# Fitting a nanobody to a glycine loop on a DUF6873 protein

The most distinctive residue of this binding site is a glycine, sitting in a loop just past the end of a helix. With only a hydrogen for a side chain, glycine leaves its backbone open to a partner. The site belongs to a DUF6873 domain-containing protein from Oscillospiraceae, and the binder was a nanobody, a single antibody domain with three binding loops (CDR1 to CDR3) on a supporting framework. All structures and binding effects described here were computed, not measured.

Target sequence: MKRILETPLLPQGKATVAVSSEAVDTIKALKRTGYDVFEIEPNSKLSSPVASHPDCNLLQLDKKTFVCDEDVTPSLISCIEKSNIVNKLTIGKETINDEQVKVYSEKISSPYPGEAAINVKKLDNCIVCNTKYISSSVQAYAAANDLNLYHCNQGYVGCSSVLVNQVAAITDDDSVYETFRRIGLDCLKLSKGQIKLSGYSYGFIGGCCGFIDRNLIAFNGKLSTHGDADKIKSFLSKYNVNYIELSDEPLTDIGGLVPILEEL

Starting nanobody: QVQLVESGGALVQPGGSLRLSCAASGFTVSTKWIRWYRQAPGKEREWVAGMYPKDNLKSYEDSVKGRFTISRDDARNTVYLQMNSLKPEDTAVYYCNVWVKGDYWGQGTQVTVSS

Predicted structure:
């Protein structure tokens, strides 16, 4: 029996993983490894390569709340309804009902910074984001739930970071690193330029990985292609997090591997 | 009313040890993310250590790892910072902090590491 993740980004069991529909080999690798995949179809308002990136199109705020692009909303609802989740869905409402799953539908569009409207990092008690760029749904959610919004200059906070647990993170961005450290996270800072992204000089660490199971991160490529591979492995080991590599190719940013449902 | 009161700051020699206390009222320490910060003269306040309520998760700033330990006494509603192998660079006013519908800070306690 499946449920929506109790803790966003940090599954307690075998996850259903949101992945760019354009990452065909990654989807095959996940399915072959035994994980269900929710494919994110391209958002018609976003430019390549980010049009189907989960971290630009889909955000879980808590066990009952999603924010996503309007092009993604129908398929997300279908995915949730096919699970053993009995809560009634509410679409387009700003109000949160404790007994209902809410999906706030947004229009997320290019150019930057519009692309970053929901590209945030949600922790239990706060949200790390560029507070000038985030959607009104995220702002309203934070206010309604007494969550602090911690500002950083980087708009792509979700893409540029990996939440290892509630007190530990990895990032390849300087301003995200400084913000995580300021708010009290143990944070590993990586060298930039180590992650492939189609059409760009480089992508971000958070865009090439994500948790797929309790204490298990999947990487979209081979860690040894990253100059800081040993530091990444050591940091994950420090927090008892295991990893798998979905291919022998260089680490490639596909907008993340975003868990949305879990099976205990 | 949310209140935090730090104590235990003192003058200590390099290599010495000190234990700071943060007595809390108006909330239960075991349910909140509680953090220690410090501010040296002429510098910005910086994070030192934190204790997250679930799974007994703790985190430390790099310069204090292995020397400082954060802990909690739920019966006394108090958070501690055990500081060992103190260095002159640790000289600062130490503050505890919590978020409970807003940021709350204690008054701070002065730690001075000097020969």
């Amino acid at each position: 029996m499946k449920r929506i993740l109790e803790t966003p980004l940090l599954p307690q069991g075998k996850a259903t993983v949101a992945v760019s529909s354009e990452a065909v080999d990654t989807i095959k690798a996940l399915k072959r490894t035994g994980y269900d995949v929710f494919e994110i179809e391209p958002n018609s308002k976003l430019s390549s390569p980010v049009a189907s990136h989960p971290d630009c199109n889909l955000l879980q705020l808590d066990k009952k709340t999603f924010v996503c692009d309007e092009d993604v909303t129908p398929s997300l609802i279908s995915c949730i309804e096919k699970s053993n989740i009995v809560n009634k869905l509410t679409i387009g409402k700003e109000t949160i009902n404790d007994e209902q799953v809410k999906v706030y539908s947004e229009k997320i569009s290019s150019p930057y910074p519009g692309e970053a409207a929901i590209n945030v990092k949600k922790l239990d008690n706060c949200i790390v984001c560029n507070t000038k760029y985030i959607s009104s749904s995220v702002q309203a959610y934070a206010a309604a739930n007494d969550l602090n919004l911690y500002h950083c200059n980087q708009g792509y906070v979700g893409c540029s970071s990996v939440l290892v647990n509630q007190v530990a993170a990895i990032t390849d961005d300087d301003s995200v690193y400084e913000t995580f450290r300021r708010i009290g996270l143990d944070c590993l800072k990586l060298s930039k330029g180590q992650i492939k992204l189609s059409g760009y000089s480089y992508g971000f660490i958070g865009g090439c990985c994500g948790f797929i199971d309790r204490n298990l991160i999947a990487f979209n490529g081979k860690l040894s292609t990253h100059g800081d591979a040993d530091k990444i492995k050591s940091f994950l080991s420090k927090y008892n997090v295991n990893y798998i590599e979905l291919s022998d190719e260089p680490l490639t940013d596909i907008g993340g591997l975003v868990p949305i449902l879990e099976e205990l | 009313q949310v209140q935090l009161v730090e104590s235990g700051g003192a003058l200590v020699q390099p290599g010495g040890s000190l234990r700071l206390s943060c007595a809390a009222s108006g909330f239960t320490v075991s349910t909140k993310w509680i953090r220690w910060y410090r501010q040296a003269p002429g510098k910005e306040r910086e994070w030192v250590a934190g204790m997250y309520p679930k799974d007994n998760l703790k985190s430390y700033e790099d310069s204090v790892k292995g020397r400082f330990t954060i802990s909690r006494d739920d019966a006394r509603n108090t958070v501690y910072l055990q500081m060992n192998s103190l260095k002159p660079e640790d000289t600062a006013v130490y503050y505890c902090n919590v978020w409970v519908k807003g940021d709350y800070w204690g008054q701070g306690t002065q730690v001075t590491v000097s020969s």

Numbering runs sequentially along each chain rather than following an antibody scheme, and the target's glycine is Gly184. A script chose the substitutions, and each trial was built on and compared with the current lead, the best design up to that point.

## Trial 1: leucine 57 to isoleucine

Changing the nanobody's leucine 57 to isoleucine, in CDR2, gave a design predicted to bind far worse. Leu57 had rested against the target's Val167, whereas the variant could not be placed reliably on the target. Isoleucine is similarly hydrophobic but branches closer to the backbone. The contacts did not explain why so small a change cost so much, and the starting design remained the current lead.

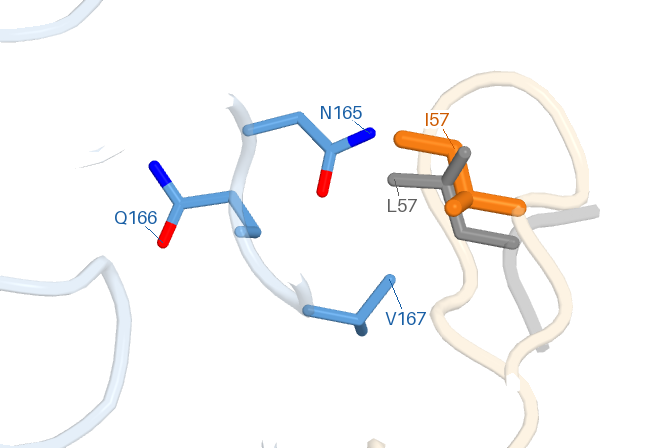
Leucine 57 to isoleucine, with the old side chain in gray, the new one in orange, and the target's Asn165, Gln166 and Val167 in blue. Only one of the repeated predictions is pictured each time, with dashes for its possible hydrogen bonds; the text follows the consensus of the predictions, so the two can differ.

## Trial 2: leucine 57 to glutamate, serine 59 to tyrosine

With leucine 57 changed to glutamate and serine 59 to tyrosine, the nanobody was predicted to bind far worse. Both original CDR2 residues had touched the target's Val167, and Ser59 had also hydrogen-bonded to the backbone of Gly184. No dependable complex emerged. A charge beside a hydrophobic valine may have been costly, but the two effects could not be separated. Neither substitution was kept.

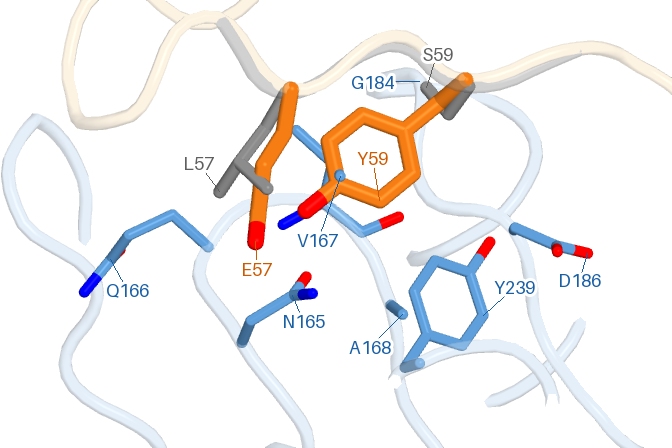
Leucine 57 to glutamate and serine 59 to tyrosine, overlaid on the earlier pose near the target's Val167, Gly184 and Tyr239.

## Trial 3: tryptophan 99 to leucine

The substitution of tryptophan 99 to leucine, in CDR3, produced a design predicted to bind better. The tryptophan had hydrogen-bonded to the backbone of the target's Asp146 and lain against Leu147 and Asn148. Leucine kept the contact with Asn148 and reached Asn125. Meanwhile, the target's Tyr150 switched hydrogen-bond partners from the nanobody's Arg35 to its Asp103. The smaller side chain may have let CDR3 settle more comfortably. Leu99 was carried forward.

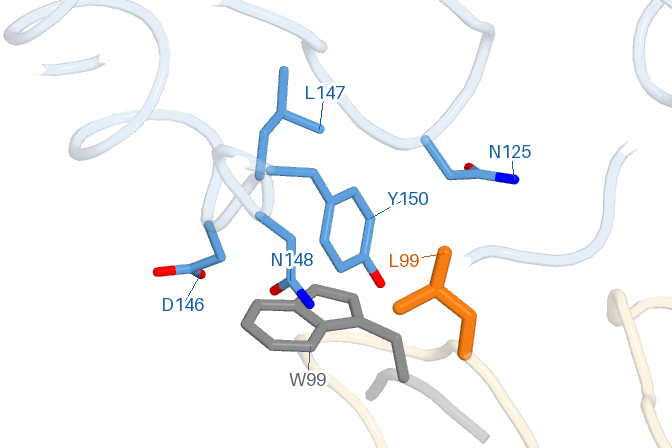
Tryptophan 99 to leucine among the target's Asn125, Asp146, Leu147, Asn148 and Tyr150.

## Trial 4: tryptophan 33 to tyrosine, tyrosine 52 to asparagine

This trial changed tryptophan 33 to tyrosine in CDR1 and tyrosine 52 to asparagine in CDR2, and the result was predicted to bind far worse. Trp33 had covered the target's Ile183, Gly184 and Leu185. Tyr52 had hydrogen-bonded to the target's Asp124 while leaning on Gln166 and Val167. The variant's position on the target was uncertain, perhaps because both replacements offered less surface for packing. The pair was discarded.

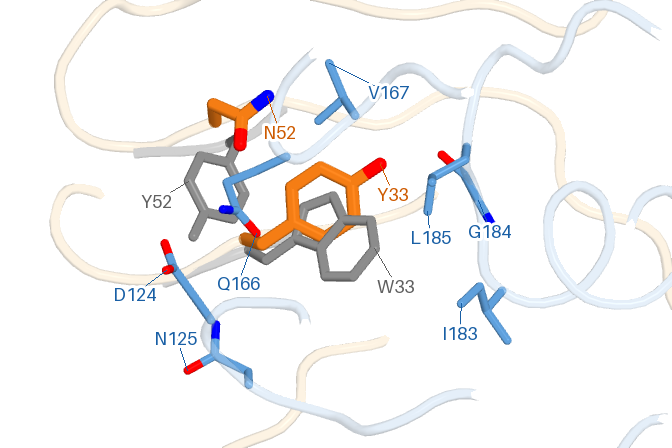
Tryptophan 33 to tyrosine and tyrosine 52 to asparagine, superimposed on the earlier pose beside the target's Asp124, Val167, Gly184 and Leu185.

## Trial 5: aspartate 55 to isoleucine, serine 59 to tyrosine

Two CDR2 substitutions, aspartate 55 to isoleucine and serine 59 to tyrosine, yielded a nanobody predicted to bind better. Asp55 had lacked a consistent partner, while Ile55 met the target's Gln166. In the current lead, Ser59 had touched only Val167. Tyrosine extended that contact to the target's Leu185, Asp186 and Tyr239 and hydrogen-bonded to the Gly184 backbone.

The nanobody's Arg35 and Tyr37 also gained contacts with Gly184, and Trp33 reached Val167, although Leu57 loosened against Asn165 and Val167. Fuller coverage of the target's loops plausibly accounted for the gain, but neither substitution could be credited alone. Both were kept.

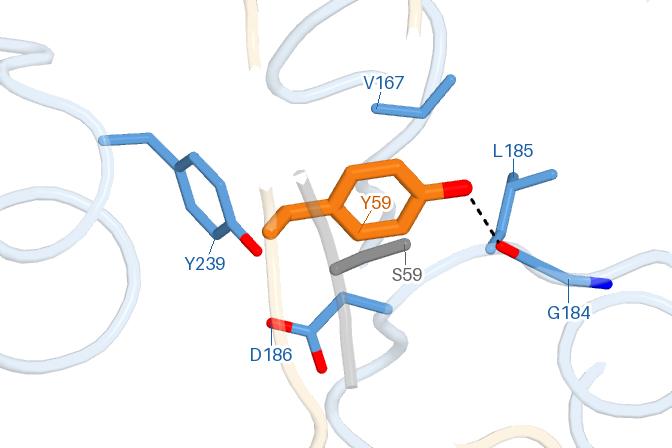
Serine 59 to tyrosine beside the target's Val167, Gly184, Leu185, Asp186 and Tyr239.

## Trial 6: arginine 35 to asparagine, leucine 99 to serine

Changing arginine 35 to asparagine in CDR1 and leucine 99 to serine in CDR3 left a design predicted to bind far worse. Arg35 had hydrogen-bonded to the backbone of the target's Ile183 and pressed against Gly184, while Leu99 only grazed Asn125, Asn148 and Tyr150. Asparagine may have been too short to stand in for arginine, though with two changes and no trustworthy structure, that remained an inference. The current lead stood.

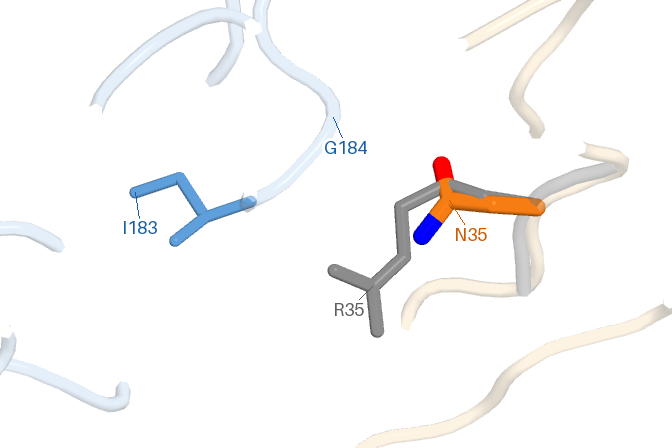
Arginine 35 to asparagine, placed on the earlier pose next to the target's Ile183 and Gly184.

## Trial 7: leucine 99 to valine, aspartate 103 to glycine

A CDR3 variant combining leucine 99 to valine with aspartate 103 to glycine was predicted to bind worse. Valine made contact with the target's Asn125, but glycine could not supply the hydrogen bond from Asp103 to the target's Tyr150. The nanobody's Trp33 and Arg35 also lost their packing against Gly184. The missing bond or a more flexible loop could have contributed, and both substitutions were dropped.

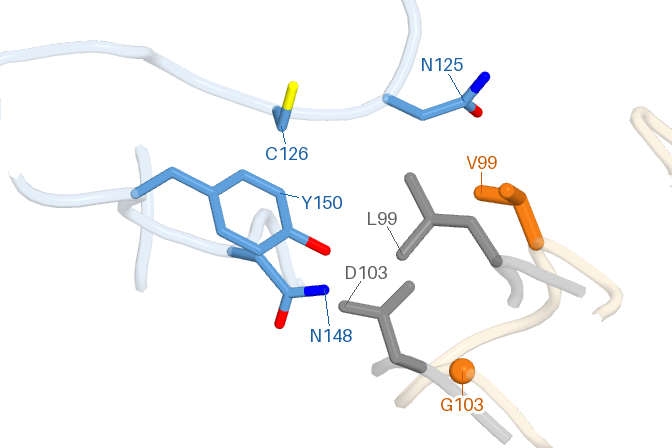
Leucine 99 to valine and aspartate 103 to glycine, with the target's Asn125, Cys126, Asn148 and Tyr150.

## Trial 8: tyrosine 52 to threonine

After the single substitution of tyrosine 52 to threonine, the nanobody was predicted to bind far worse. The CDR2 tyrosine had spanned the target's Asp124, Gln166 and Val167, and without it no convincing bound arrangement was found. Threonine also has a hydroxyl, but probably lacked the reach to bond with Asp124 and the ring to cover its neighbors. Tyr52 stayed.

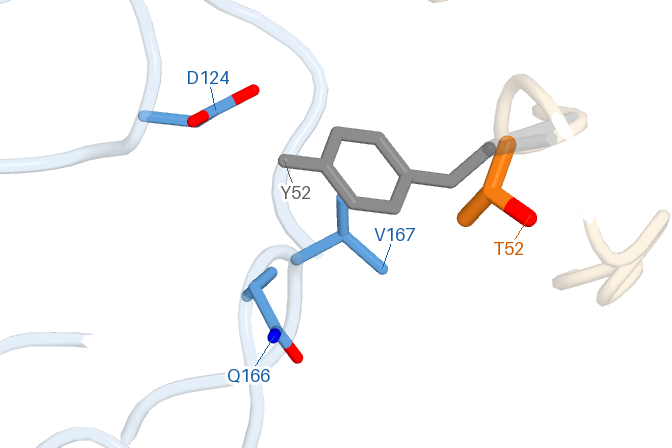
Tyrosine 52 to threonine, overlaid on the earlier pose by the target's Asp124, Gln166 and Val167.

## Trial 9: lysine 54 to isoleucine, isoleucine 55 to leucine

Next came lysine 54 to isoleucine with isoleucine 55 to leucine, a CDR2 variant predicted to bind far worse. Lys54 had formed a salt bridge with the target's Asp124, and Ile55 had sat against Gln166. The new complex was too uncertain to interpret. Depriving Asp124 of its positive partner was a likely cost, although the reshaped side chain at 55 may also have mattered. Neither was adopted.

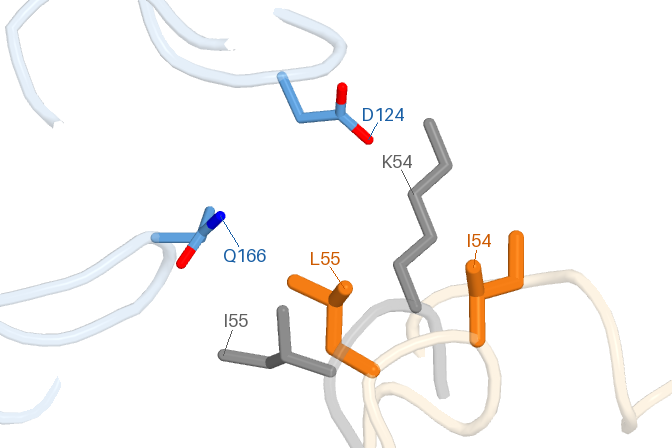
Lysine 54 to isoleucine and isoleucine 55 to leucine, set on the earlier pose near the target's Asp124 and Gln166.

## Trial 10: tyrosine 59 to leucine

The design that changed tyrosine 59 to leucine was predicted to bind far worse. Tyr59 had lain across the target's Val167, Leu185, Asp186 and Tyr239 while bonding to the Gly184 backbone. The variant found no well-defined fit. Leucine has neither a flat ring nor a hydroxyl, which suggested that hydrophobicity alone was insufficient on this partly polar surface. Tyrosine was retained.

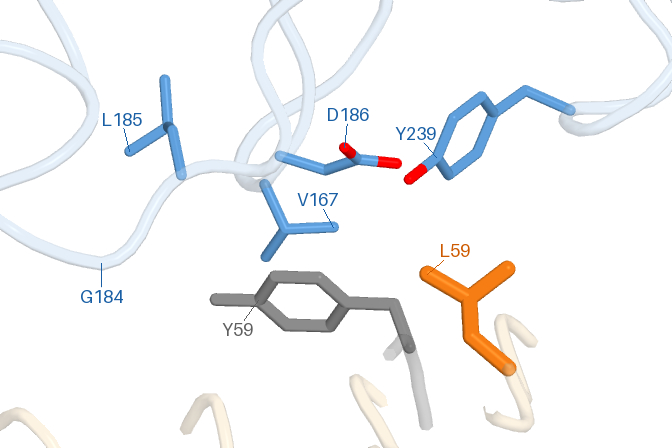
Tyrosine 59 to leucine, shown with the target's Val167, Gly184, Leu185, Asp186 and Tyr239.

## Trial 11: leucine 57 to isoleucine

Applied to the current lead, leucine 57 to isoleucine gave a design predicted to bind better. Leu57 had been only brushing the target's Asn165 and Val167, whereas Ile57 nestled against Val167 and Tyr239, both suitable partners for a hydrophobic side chain.

The same substitution had fared far worse in trial 1, before Ile55, Tyr59 and Leu99 were present. The nearby CDR2 changes may have created a space that suited isoleucine's shape. Ile57 joined the current lead.

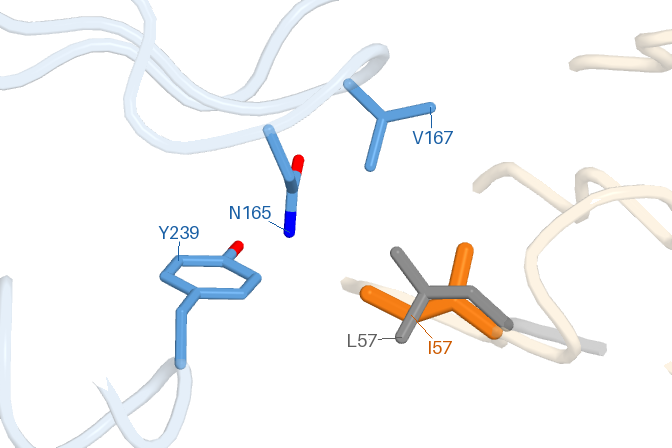
Leucine 57 to isoleucine near the target's Asn165, Val167 and Tyr239.

## Trial 12: tyrosine 59 to serine, leucine 99 to tryptophan

Returning tyrosine 59 to serine and leucine 99 to tryptophan produced a nanobody predicted to bind far worse. It gave up the ring covering the target's Val167, Leu185 and Asp186, and restored bulk where Leu99 had touched Asn125. No reliable binding mode remained. This agreed with trials 3 and 5 without showing which reversal cost more, and neither was kept.

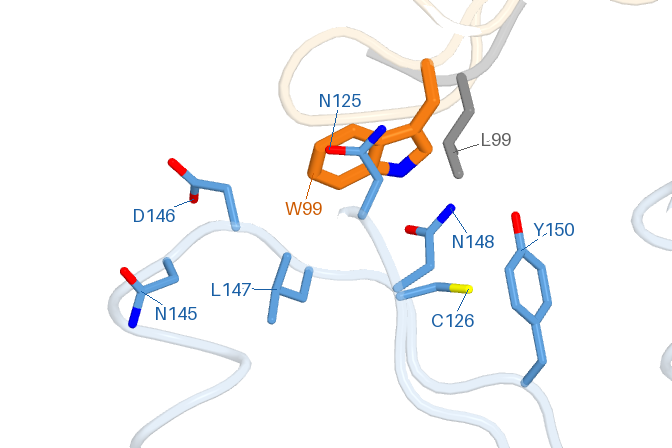
Leucine 99 to tryptophan amid target residues including Asn125, Asp146, Asn148 and Tyr150.

## Trial 13: lysine 54 to glutamate, leucine 99 to isoleucine

With lysine 54 changed to glutamate and leucine 99 to isoleucine, the design was predicted to bind far worse. The salt bridge to the target's Asp124 gave way to neighboring negative charges. Ile99 touched the target's Tyr150 instead of Asn125, and the nanobody's Arg35 and Ile55 lost packing against Gly184 and Gln166, respectively. Repulsion was the simplest explanation, though it was not isolated. The current lead was unchanged.

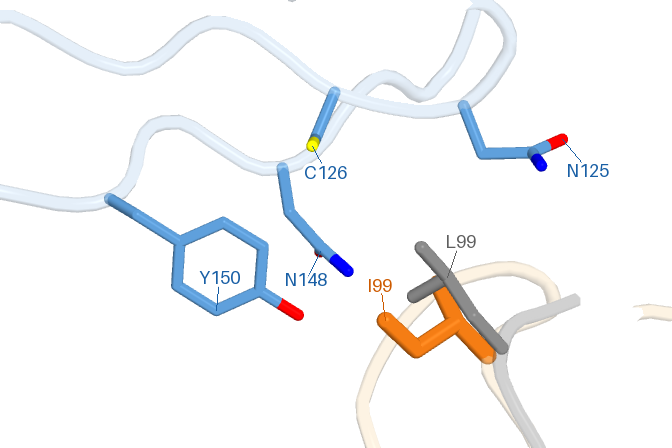
Leucine 99 to isoleucine beside the target's Asn125, Cys126, Asn148 and Tyr150.

## Trial 14: arginine 35 to leucine

The CDR1 substitution of arginine 35 to leucine gave a variant predicted to bind far worse. Leucine still touched the target's Gly184 but could not donate arginine's hydrogen bond to the Ile183 backbone. The nanobody's Trp33 slipped off Gly184, and Ile55 left Asn165 and Gln166. New contacts from Trp33 and Leu99 apparently did not compensate. Together with trial 6, this pointed to a need for a long hydrogen-bond donor, and Arg35 remained.

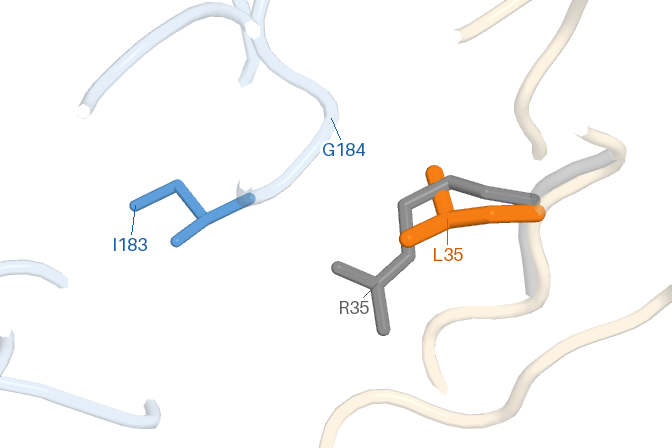
Arginine 35 to leucine next to the target's Ile183 and Gly184.

## Trial 15: tyrosine 59 to tryptophan

When tyrosine 59 was changed to tryptophan, the nanobody was predicted to bind far worse. Tryptophan preserved the hydrogen bond to the target's Gly184 and the contacts with Val167 and Asp186, but lay against Gly184 instead of Leu185. The nanobody's Trp33, Arg35 and Tyr37 all lost their contacts with that glycine, suggesting that the larger ring crowded them out. The substitution was rejected.

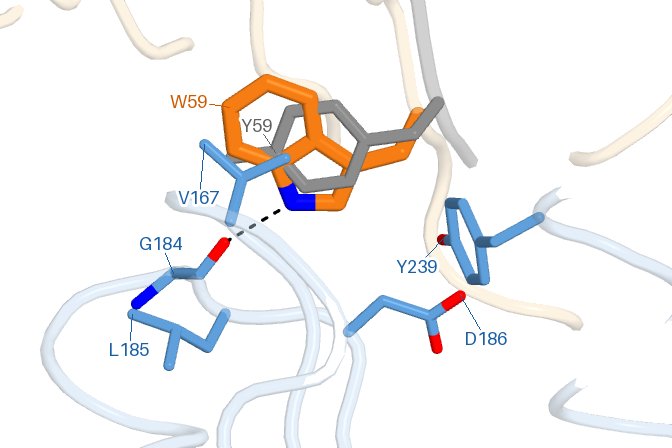
Tyrosine 59 to tryptophan among the target's Val167, Gly184, Leu185, Asp186 and Tyr239.

## The final design

The best design came from trial 11 and was predicted to bind far better than the starting nanobody, with a confidently modelled interface. It carried aspartate 55 to isoleucine, leucine 57 to isoleucine, serine 59 to tyrosine and tryptophan 99 to leucine.

Final nanobody: QVQLVESGGALVQPGGSLRLSCAASGFTVSTKWIRWYRQAPGKEREWVAGMYPKINIKYYEDSVKGRFTISRDDARNTVYLQMNSLKPEDTAVYYCNVLVKGDYWGQGTQVTVSS

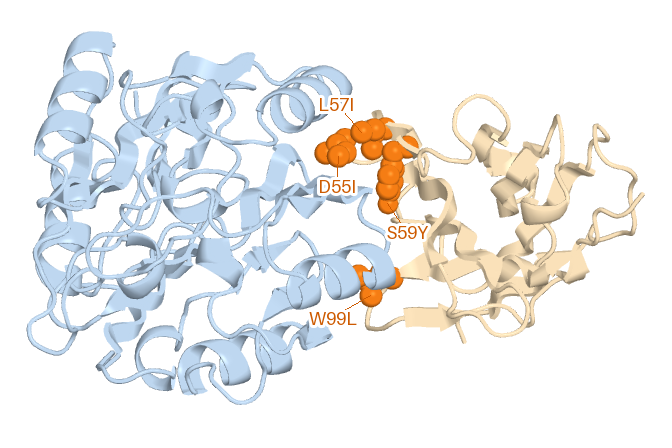
The final complex, with the target in pale blue, the nanobody in pale orange, and side chains that differ from the start as orange spheres.

## What this target wants from a binder

The predictions favored surrounding the target's backbone at Gly184 with rings and hydrogen-bond donors: the nanobody's Trp33, Arg35 and Tyr59, alongside the untested framework residues Tyr37 and Trp47. At the target's Asp124, they favored a hydrogen-bonding aromatic at nanobody position 52 and a positive charge at 54.

Around that core, the preferred design had isoleucines at 55 and 57 against the target's Asn165 to Val167 loop, a medium-sized leucine at 99, and Asp103 bonding to the target's Tyr150. The evidence for positions 33, 54, 55 and 103 came only from paired substitutions.

The predictions argued against shortening Arg35 or Tyr52, removing or reversing the charge at 54, and replacing Tyr59 with either leucine or tryptophan. They also showed that context mattered, since isoleucine at 57 was favored only after other parts of the interface had changed.